# Reading a Designed Interface: A Minibinder on a Molybdenum/Tungsten Enzyme Domain

The target is a 4Fe-4S Mo/W bis-MGD-type domain-containing protein from Bacillota, or possibly one domain of it. Proteins of this family typically use a molybdenum or tungsten cofactor in redox chemistry.

Target sequence: MQSRELTCIVCPMGCRVRVDFEGDGLAVSGNQCARGEKYCRQEVTRPVRVVTSLAAVSGARLPLCPVKTSVAVPKDRVEDVLREIRALRVAAPIQIGDVLIEDVAGTGADVVATANR

The binder is a minibinder of 72 residues.

Starting design: RIYRVRLGDTEFEIDDKDFVEESPESDMFIYRVTDSNGTEYFAAVYLTDDGELAVLVLDPDDDGSIEIGEIL

Folding the sequences together gives this model.
Amino acid sequence: MQSRELTCIVCPMGCRVRVDFEGDGLAVSGNQCARGEKYCRQEVTRPVRVVTSLAAVSGARLPLCPVKTSVAVPKDRVEDVLREIRALRVAAPIQIGDVLIEDVAGTGADVVATANR
Amino acid sequence: RIYRVRLGDTEFEIDDKDFVEESPESDMFIYRVTDSNGTEYFAAVYLTDDGELAVLVLDPDDDGSIEIGEIL
């Protein structure tokens, strides 16, 4: 039996999770929630990441707005997503949840605002 | 908390007194900081999805460009 240990990063707790390879399947243990199990299973096959960044904003008291991807994107696409976000320029007003980029970098994820402006 | 950050040839410190806003949806903290020349920057501190501490800086000289700061 082969195994890997990972740190779950779906929340600030940073749980240590063990993945055991059993035949064609995987067994996940040490997770404190179902989301941690899913994260670790995917990490050993095709890792995904929620991307967090800032968008440049015009017309607001603060010239920047925190953003994130609506769903996790493949880890090997994170740089493409960040590149599009760094080029993003948005005018106020902005509400939390507004979609600022649809289908960012062709990943199927959207970039959404996480603060009002 | 105190972070020392390098942005190109500029360094500045981020302290709790510089705090402006928290975005709980992304666990991002935004600060307004001033370098030794009196230039104001906005800096956002957060944990990446890989669990690493990161800083993004709005560079006033770059037409609102967002740059990556180096935590020292």
């Amino acid at each position: 039996m082969q195994s890997r240990e990972l740190t779950c990063i779906v929340c600030p707790m940073g749980c240590r999770v063990r993945v055991d390879f059993e035949g064609d399947g995987l067994a996940v243990s040490g997770n404190q929630c179902a989301r941690g199990e899913k994260y670790c299973r995917q990490e050993v096959t095709r890792p995904v990441r929620v991307v967090t960044s800032l968008a440049a904003v015009s017309g607001a008291r603060l010239p920047l707005c925190p953003v994130k991807t609506s769903v996790a994107v493949p880890k090997d696409r994170v740089e493409d997503v960040l590149r599009e976000i760094r080029a993003l320029r948005v005018a106020a007003p902005i509400q939390i949840g507004d979609v600022l980029i649809e289908d960012v970098a062709g990943t199927g994820a959207d970039v959404v605002a996480t603060a009002n402006r | 908390r105190i972070y020392r950050v390098r942005l190109g040839d500029t360094e500045f410190e981020i302290d709790d007194k510089d705090f402006v806003e928290e975005s709980p949806e992304s666990d991002m903290f935004i600060y307004r900081v001033t370098d030794s020349n009196g230039t104001e920057y906005f800096a956002a501190v957060y944990l990446t999805d890989d669990g690493e501490l990161a800083v993004l800086v709005l560079d006033p000289d770059d037409d609102g460009s967002i740059e990556i700061g180096e935590i020292l």

Nothing here was tested at the bench: the structures and the effects on binding are all a model's predictions.

The starting design laid one face of a β-sheet, with its neighboring loops, against the target. At the center, M28 and I30 on strand 4, A44 on strand 5 and L56 on strand 6 met a largely nonpolar patch including the target's L54 and P66. Beside them, F42 and L58 covered the target's P63, and F42 also reached its L62 and L64. Y46 sat over the target's T52. Charged pairs ringed this core: E21 with the target's R117, E25 with its K68, and D50 with its R49. S23 and S26 hydrogen-bonded to the target's T114. Each mutation below was made in the binder and compared with the baseline, the best design up to that point.

## Step 1: G64->A

G64->A, in a loop, was predicted to leave binding about the same, and the baseline was kept. G64 had only grazed the target's A56 and R89, and A64 did no more with A56. One added methyl group at the edge probably offered too little new surface to matter.

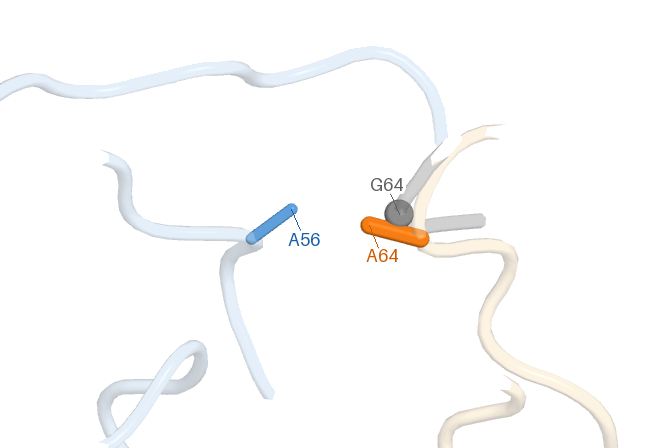
Close-up of G64->A near the target's A56, with the old side chain in gray, the new one in orange and the target in blue. Throughout, dashed lines are the polar contacts of just the one model drawn; the text counts only contacts that most of the models share.

## Step 2: S65->L

S65->L, at the next loop position, was predicted to make little difference to binding, so the baseline stayed. The serine had lightly touched the target's R89, while the leucine packed against its R86. The gain was perhaps small because a nonpolar side chain is an indifferent partner for a charged arginine.

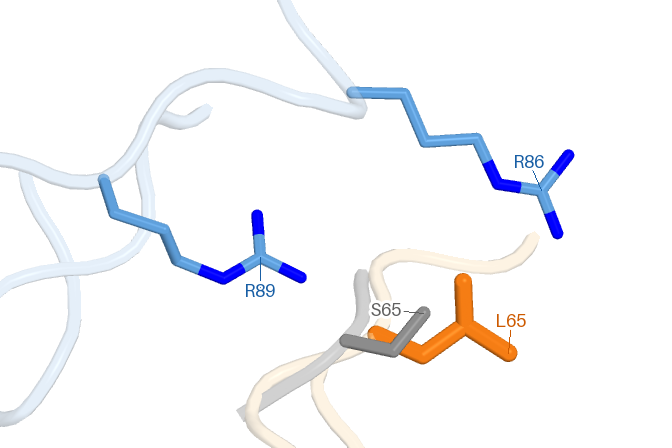
Close-up of S65->L beside the target's R86 and R89.

## Step 3: I30->W/D50->F

The pair I30->W/D50->F was predicted to weaken binding greatly, and it was dropped. I30, on strand 4, had packed on the target's P66; D50, in a loop, had paired its negative charge with the target's R49. The model gave no reliable placement for the double mutant, so its new contacts cannot be read. Phenylalanine cannot form the salt bridge that D50 made, which may have contributed, but the two changes were not separated.

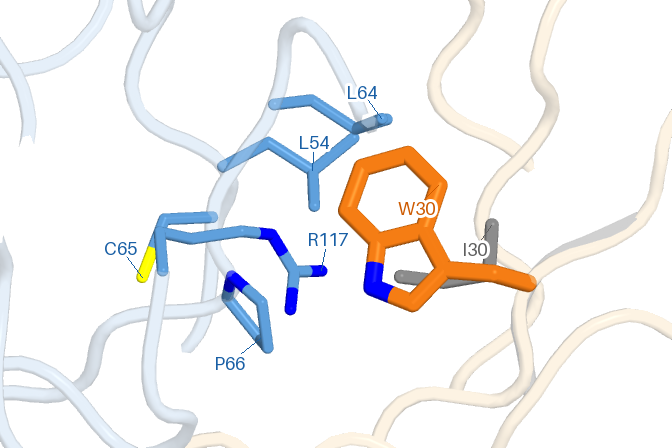
Close-up of I30->W, laid onto the earlier design's pose, near the target's L54, L64, C65, P66 and R117.

## Step 4: F42->Y/L58->M

Together, F42->Y/L58->M, on strands 5 and 6, were predicted to strengthen binding, and this design became the new baseline. Y42 kept the packing of F42 on the target's L62, P63 and L64. M58 still covered P63 and added the target's A56 and L64, so the wider nonpolar contact is a plausible source of the gain. D63 also gained a salt bridge and a backbone hydrogen bond to the target's R89. Against that, E25 lost its salt bridge to K68, and Y46 its hydrogen bond to the backbone of T52. Which mutation helped more is unknown.

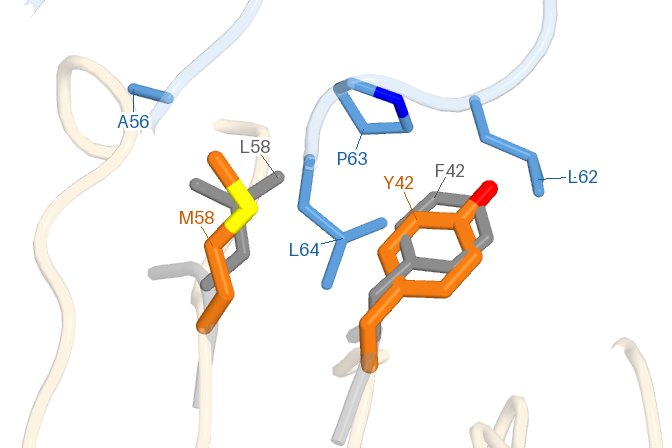
Close-up of F42->Y and L58->M around the target's A56, L62, P63 and L64.

## Step 5: D49->S/L56->R

D49->S/L56->R was predicted to weaken binding, leaving the baseline in place. The side chain of D49, in a loop, had hydrogen-bonded to the backbone of the target's V50 and packed on R49; S49 made only slight contact with either. On strand 6, L56 had packed on the target's S53 and L54, and R56 kept only L54. A charged side chain probably suited this nonpolar spot poorly, though the serine change may have cost just as much.

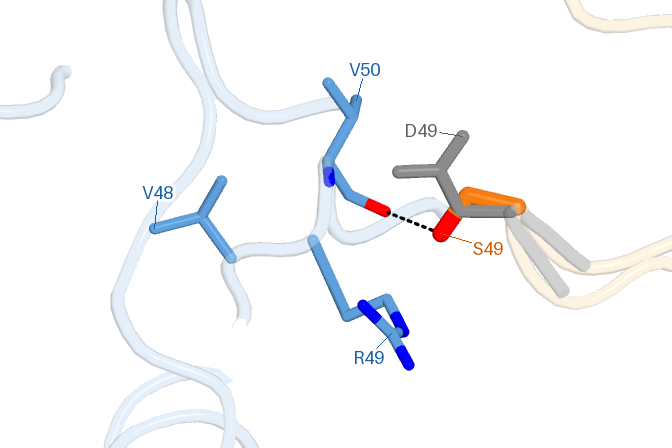
Close-up of D49->S at the target's V48, R49 and V50.

## Step 6: S26->V

S26->V, a single loop mutation, was predicted to strengthen binding, and it was carried forward. S26 had hydrogen-bonded to the target's T114 and packed on it. V26 gave up that hydrogen bond but packed on the target's T52, K68 and T114. The broader contact of a larger, nonpolar side chain likely outweighed the loss. The E25 salt bridge to the target's K68 also returned, while I30 no longer packed on P66.

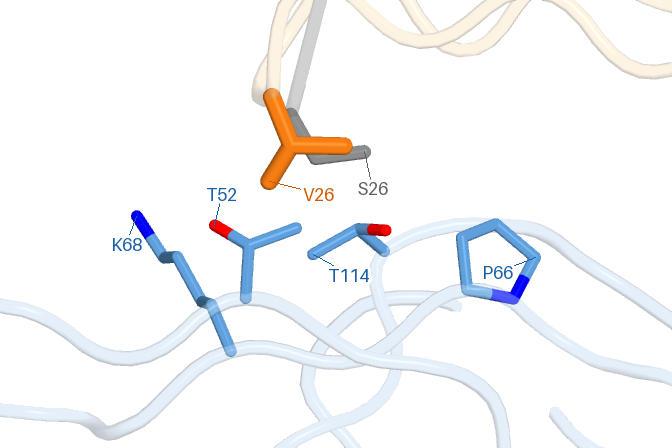
Close-up of S26->V among the target's T52, P66, K68 and T114.

## Step 7: M28->Q

M28->Q, on central strand 4, was predicted to weaken binding severely, and the baseline was retained. M28 had packed on the target's L54 and P66. Q28 lay near the same residues, along with T52 and S53, but touched them only lightly. Glutamine's polar end was probably a poor match for a leucine and a proline, and no hydrogen bond appeared in compensation.

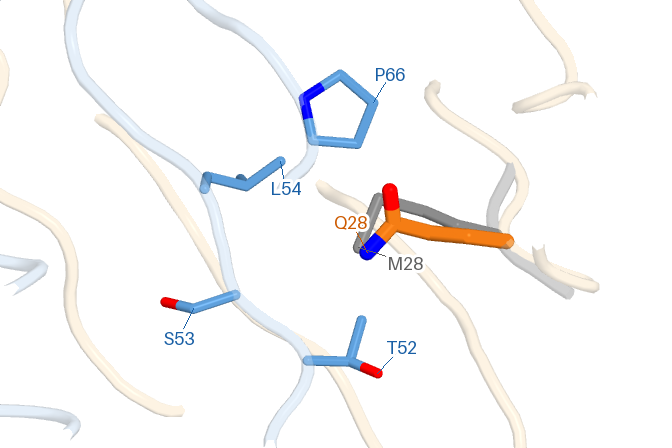
Close-up of M28->Q at the target's T52, S53, L54 and P66.

## Step 8: Y46->T/D50->E

Y46->T/D50->E was predicted to weaken binding, so neither change was kept. E50 still paired with the target's R49 and added its K75, while D49 gained a salt bridge to R49 but lost its hydrogen bond to the backbone of V50. On strand 5, T46 held no lasting contact where Y46 had packed on the target's T52. The loss of the large aromatic ring is the likelier cause, although the pair was tested only together.

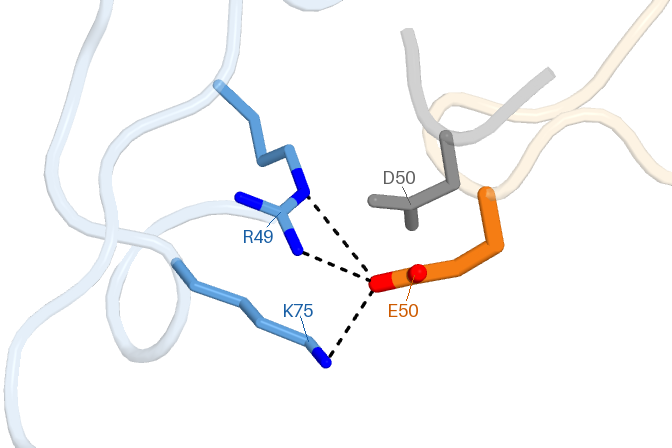
Close-up of D50->E facing the target's R49 and K75.

## Step 9: L56->I

L56->I, on strand 6, was predicted to weaken binding, and the baseline did not change. I56 packed on the same two target residues as L56, S53 and L54. Elsewhere, D50 no longer packed on R49, nor M58 on P63. How so mild a swap caused those losses is not evident from the contacts.

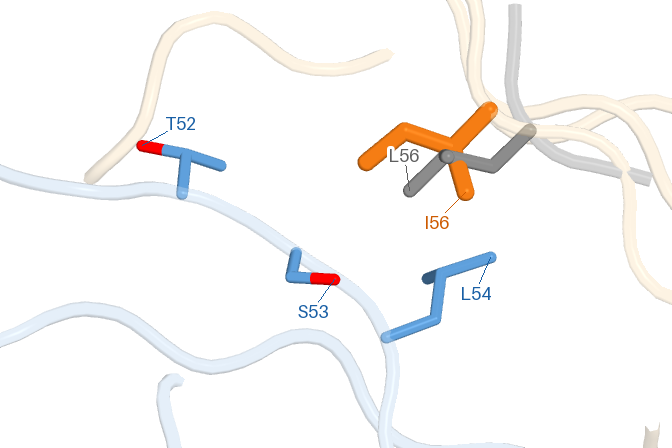
Close-up of L56->I over the target's T52, S53 and L54.

## Step 10: E21->R/D49->F

E21->R/D49->F was predicted to weaken binding by a wide margin, and it was set aside. E21, on strand 3, had formed a salt bridge with the target's R117, and D49 had hydrogen-bonded to the backbone of V50. The variant's pose was too uncertain to show what replaced them. Arginine at 21 would set positive against positive, a probable penalty, but the share owed to D49->F is unknown.

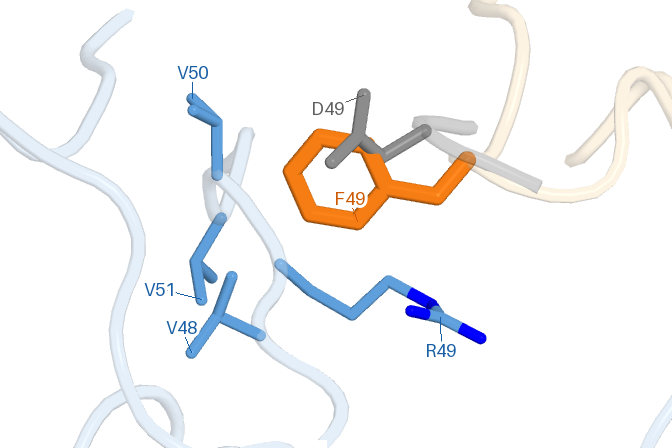
Close-up of D49->F, laid onto the earlier design's pose, near the target's V48, R49, V50 and V51.

## Step 11: E25->S/A44->F

E25->S/A44->F was predicted to weaken binding greatly, and the baseline stood. S25 replaced the salt bridge to the target's K68 with a hydrogen bond to the backbone of T114. On strand 5, F44 packed on the target's T52, L54 and P66, where A44 had touched only L54. Yet S23 lost its contacts with P66 and the side chain of T114, and V26 its packing on T52. The bulky ring may have crowded its neighbors, but the lost charge pair could also be to blame.

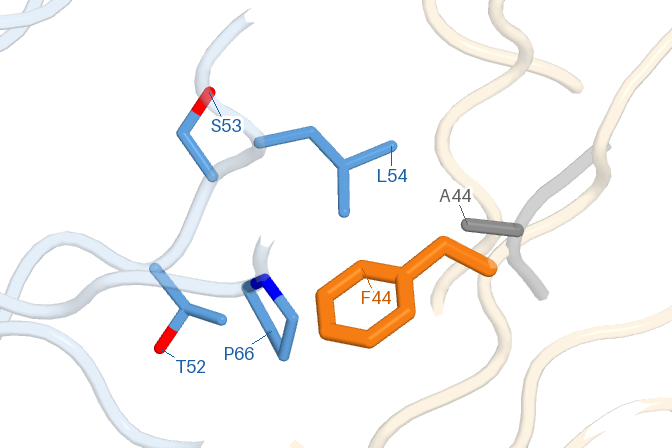
Close-up of A44->F against the target's T52, S53, L54 and P66.

## Step 12: E25->I/Y42->E

E25->I/Y42->E was predicted to weaken binding strongly, and the design was not adopted. E25 had paired with the target's K68, and Y42 had packed on its L62, P63 and L64. No trustworthy pose emerged for the variant. The pair removed a charge that faced a lysine and put one against a nonpolar patch, and either change could plausibly hurt.

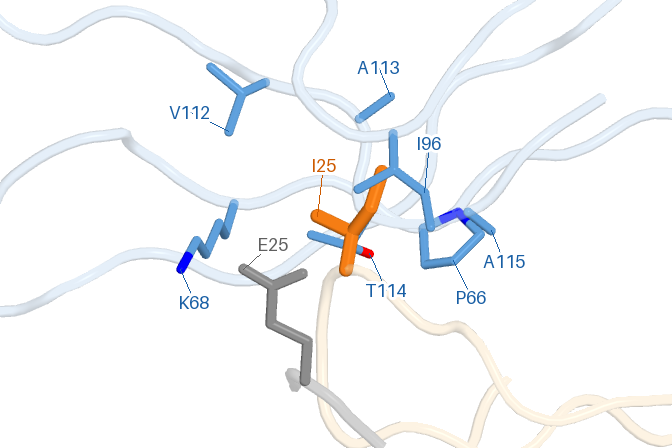
Close-up of E25->I, laid onto the earlier design's pose, near the target's P66, K68, I96, V112, A113, T114 and A115.

## Step 13: Y46->E

Y46->E, tested alone, was predicted to weaken binding, so the tyrosine remained. Y46 had packed on the target's T52, whereas E46 made a hydrogen bond to that threonine. The new polar contact apparently did not repay the loss of the ring's packing.

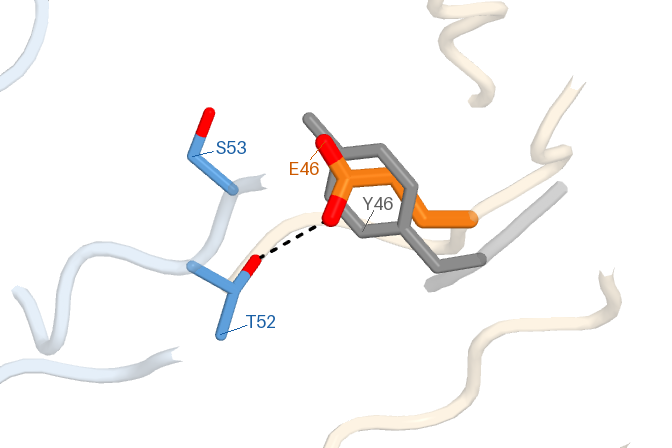
Close-up of Y46->E at the target's T52 and S53.

## Step 14: E21->Y/D63->N

E21->Y/D63->N was predicted to weaken binding markedly, and the baseline was unchanged. E21 had paired with the target's R117; D63, in a loop, had met its R89 through both a salt bridge and a backbone hydrogen bond. The model could not place this variant with confidence. Both mutations removed a negative charge facing an arginine, which may explain the drop without saying which one mattered more.

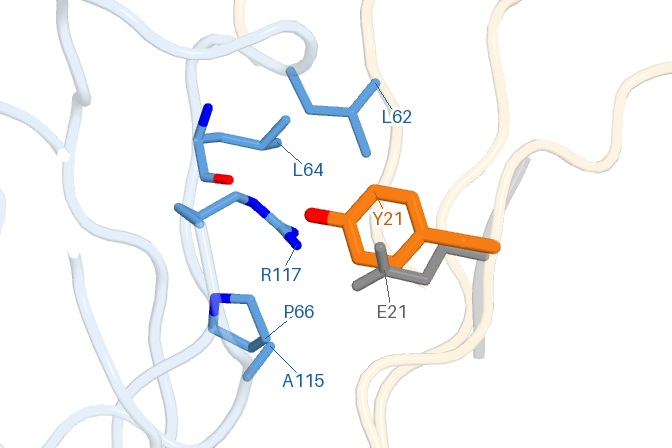
Close-up of E21->Y, laid onto the earlier design's pose, near the target's L62, L64, P66, A115 and R117.

## Step 15: L56->H

L56->H was predicted to weaken binding, and leucine kept its place. H56 packed on the target's S53 and hydrogen-bonded to it, but lost L54. Y46 also regained a hydrogen bond to the backbone of T52. These polar gains seemingly did not make up for the missing nonpolar contact.

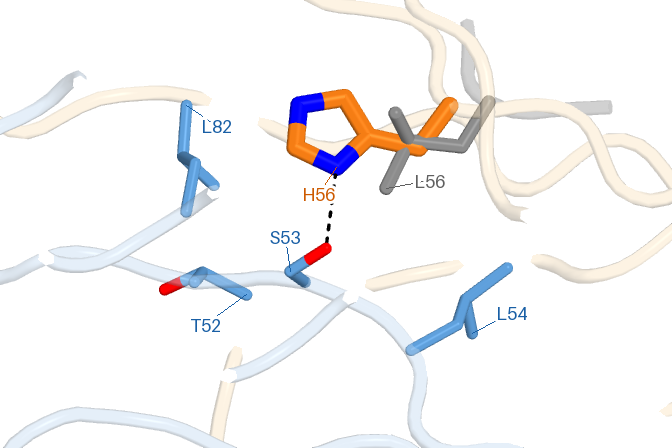
Close-up of L56->H near the target's T52, S53, L54 and L82.

## Step 16: L56->T/I66->M

L56->T/I66->M was predicted to weaken binding, and the baseline persisted. T56 kept the target's L54 but not S53. In a loop, M66 extended the packing of I66 on L54 to the target's A55 and A56. D63 lost its salt bridge to R89. The smaller side chain at 56 may have left contact unfilled, but the separate effect of I66->M is not known.

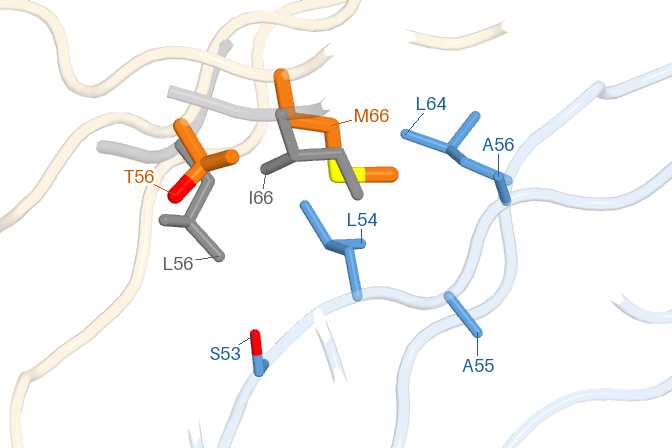
Close-up of L56->T and I66->M around the target's S53, L54, A55, A56 and L64.

## Step 17: Y46->F/I68->E

Y46->F/I68->E was predicted to strengthen binding, and it became the new baseline. F46 packed on the target's T52 just as Y46 had. In a loop, I68 had only brushed the target's R86, and E68 made no lasting contact. D63 lost its salt bridge to R89 but kept the backbone hydrogen bond. The contacts do not account for the gain, nor do they show which mutation brought it.

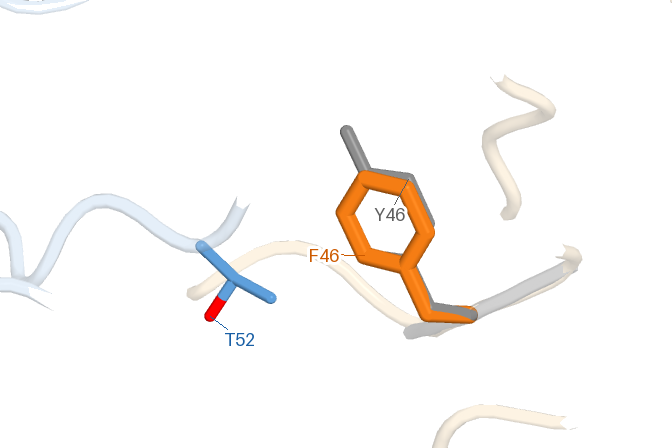
Close-up of Y46->F over the target's T52.

## Step 18: L56->I/D63->E

L56->I/D63->E was predicted to weaken binding, and the baseline held. I56 again packed on the target's S53 and L54, and E63 preserved the backbone hydrogen bond to R89. With every listed contact at both positions intact, the interface offers no explanation.

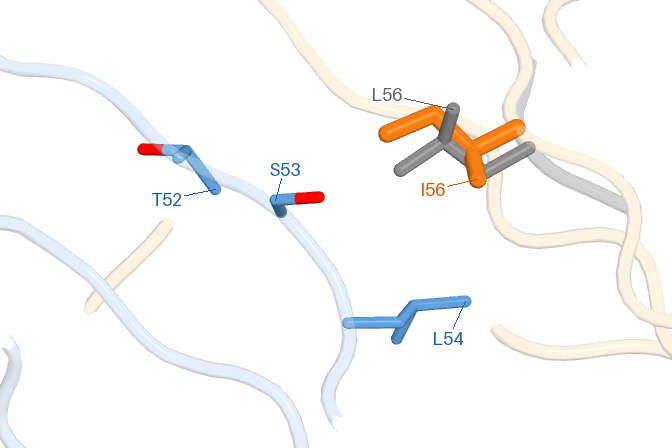
Close-up of L56->I at the target's T52, S53 and L54.

## Step 19: L56->Q/D63->E

L56->Q/D63->E was predicted to weaken binding, so the baseline again stayed. Q56 packed on the target's S53 and hydrogen-bonded both to it and to the backbone of L54, but no longer packed on L54. E63 kept its backbone hydrogen bond to R89, while S23 lost one to the backbone of T114. Exchanging nonpolar packing for polar contact probably did not suit this spot.

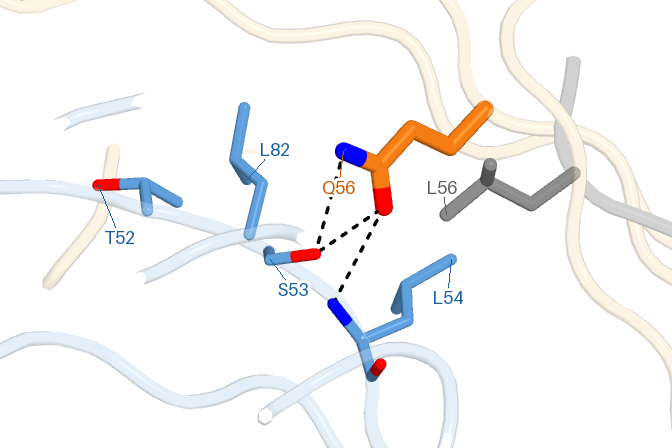
Close-up of L56->Q near the target's T52, S53, L54 and L82.

## The final design

The best design was the one from Step 17, carrying S26->V, F42->Y, Y46->F, L58->M and I68->E. It was predicted to bind far more strongly than the starting design.

Final design: RIYRVRLGDTEFEIDDKDFVEESPEVDMFIYRVTDSNGTEYYAAVFLTDDGELAVLVMDPDDDGSIEEGEIL

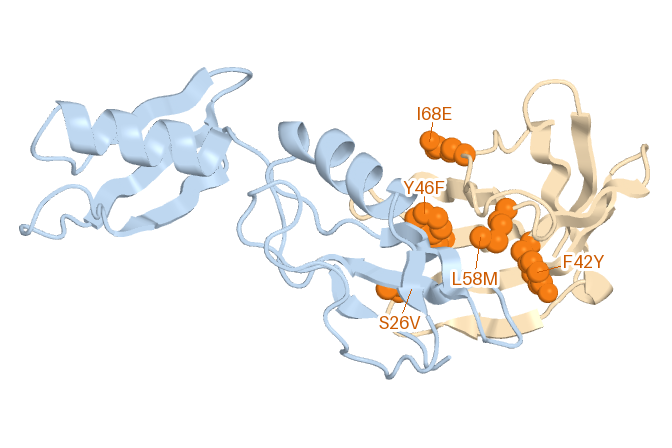
The whole final complex, with the target in pale blue, the binder in pale orange and the side chains that differ from the start as orange spheres.

## What this target wants from a binder

The predictions favor a nonpolar center with charges at its rim. At 28, methionine suited the target's L54 and P66, and glutamine alone was costly. Position 56 was the most exacting: leucine outranked isoleucine and histidine as single changes, and arginine, threonine and glutamine in pairs. Since isoleucine kept the same contacts, nonpolar character alone was not enough.

At 46 the predictions favor an aromatic ring over the target's T52. Glutamate alone did worse, as did threonine in a pair, while phenylalanine belonged to an improved pair. Valine at 26 was the clearest single gain. Tyrosine at 42 and methionine at 58 are favored as a pair against the target's L62, P63 and L64.

Around the rim, the predictions favor keeping acids at 21, 25 and 50, opposite the target's R117, K68 and R49, and at 49, beside V50. Mutations that removed these acids always ranked worse, but always alongside another change, so their individual costs remain uncertain. The same doubt covers D63, near R89, and large aromatics at 30 and 44. The loop at 64 and 65 tolerated small changes without benefit.

The main things to avoid are polar replacements in the nonpolar center, loss of the ring at 46, and the assumption that a new hydrogen bond will repay lost packing.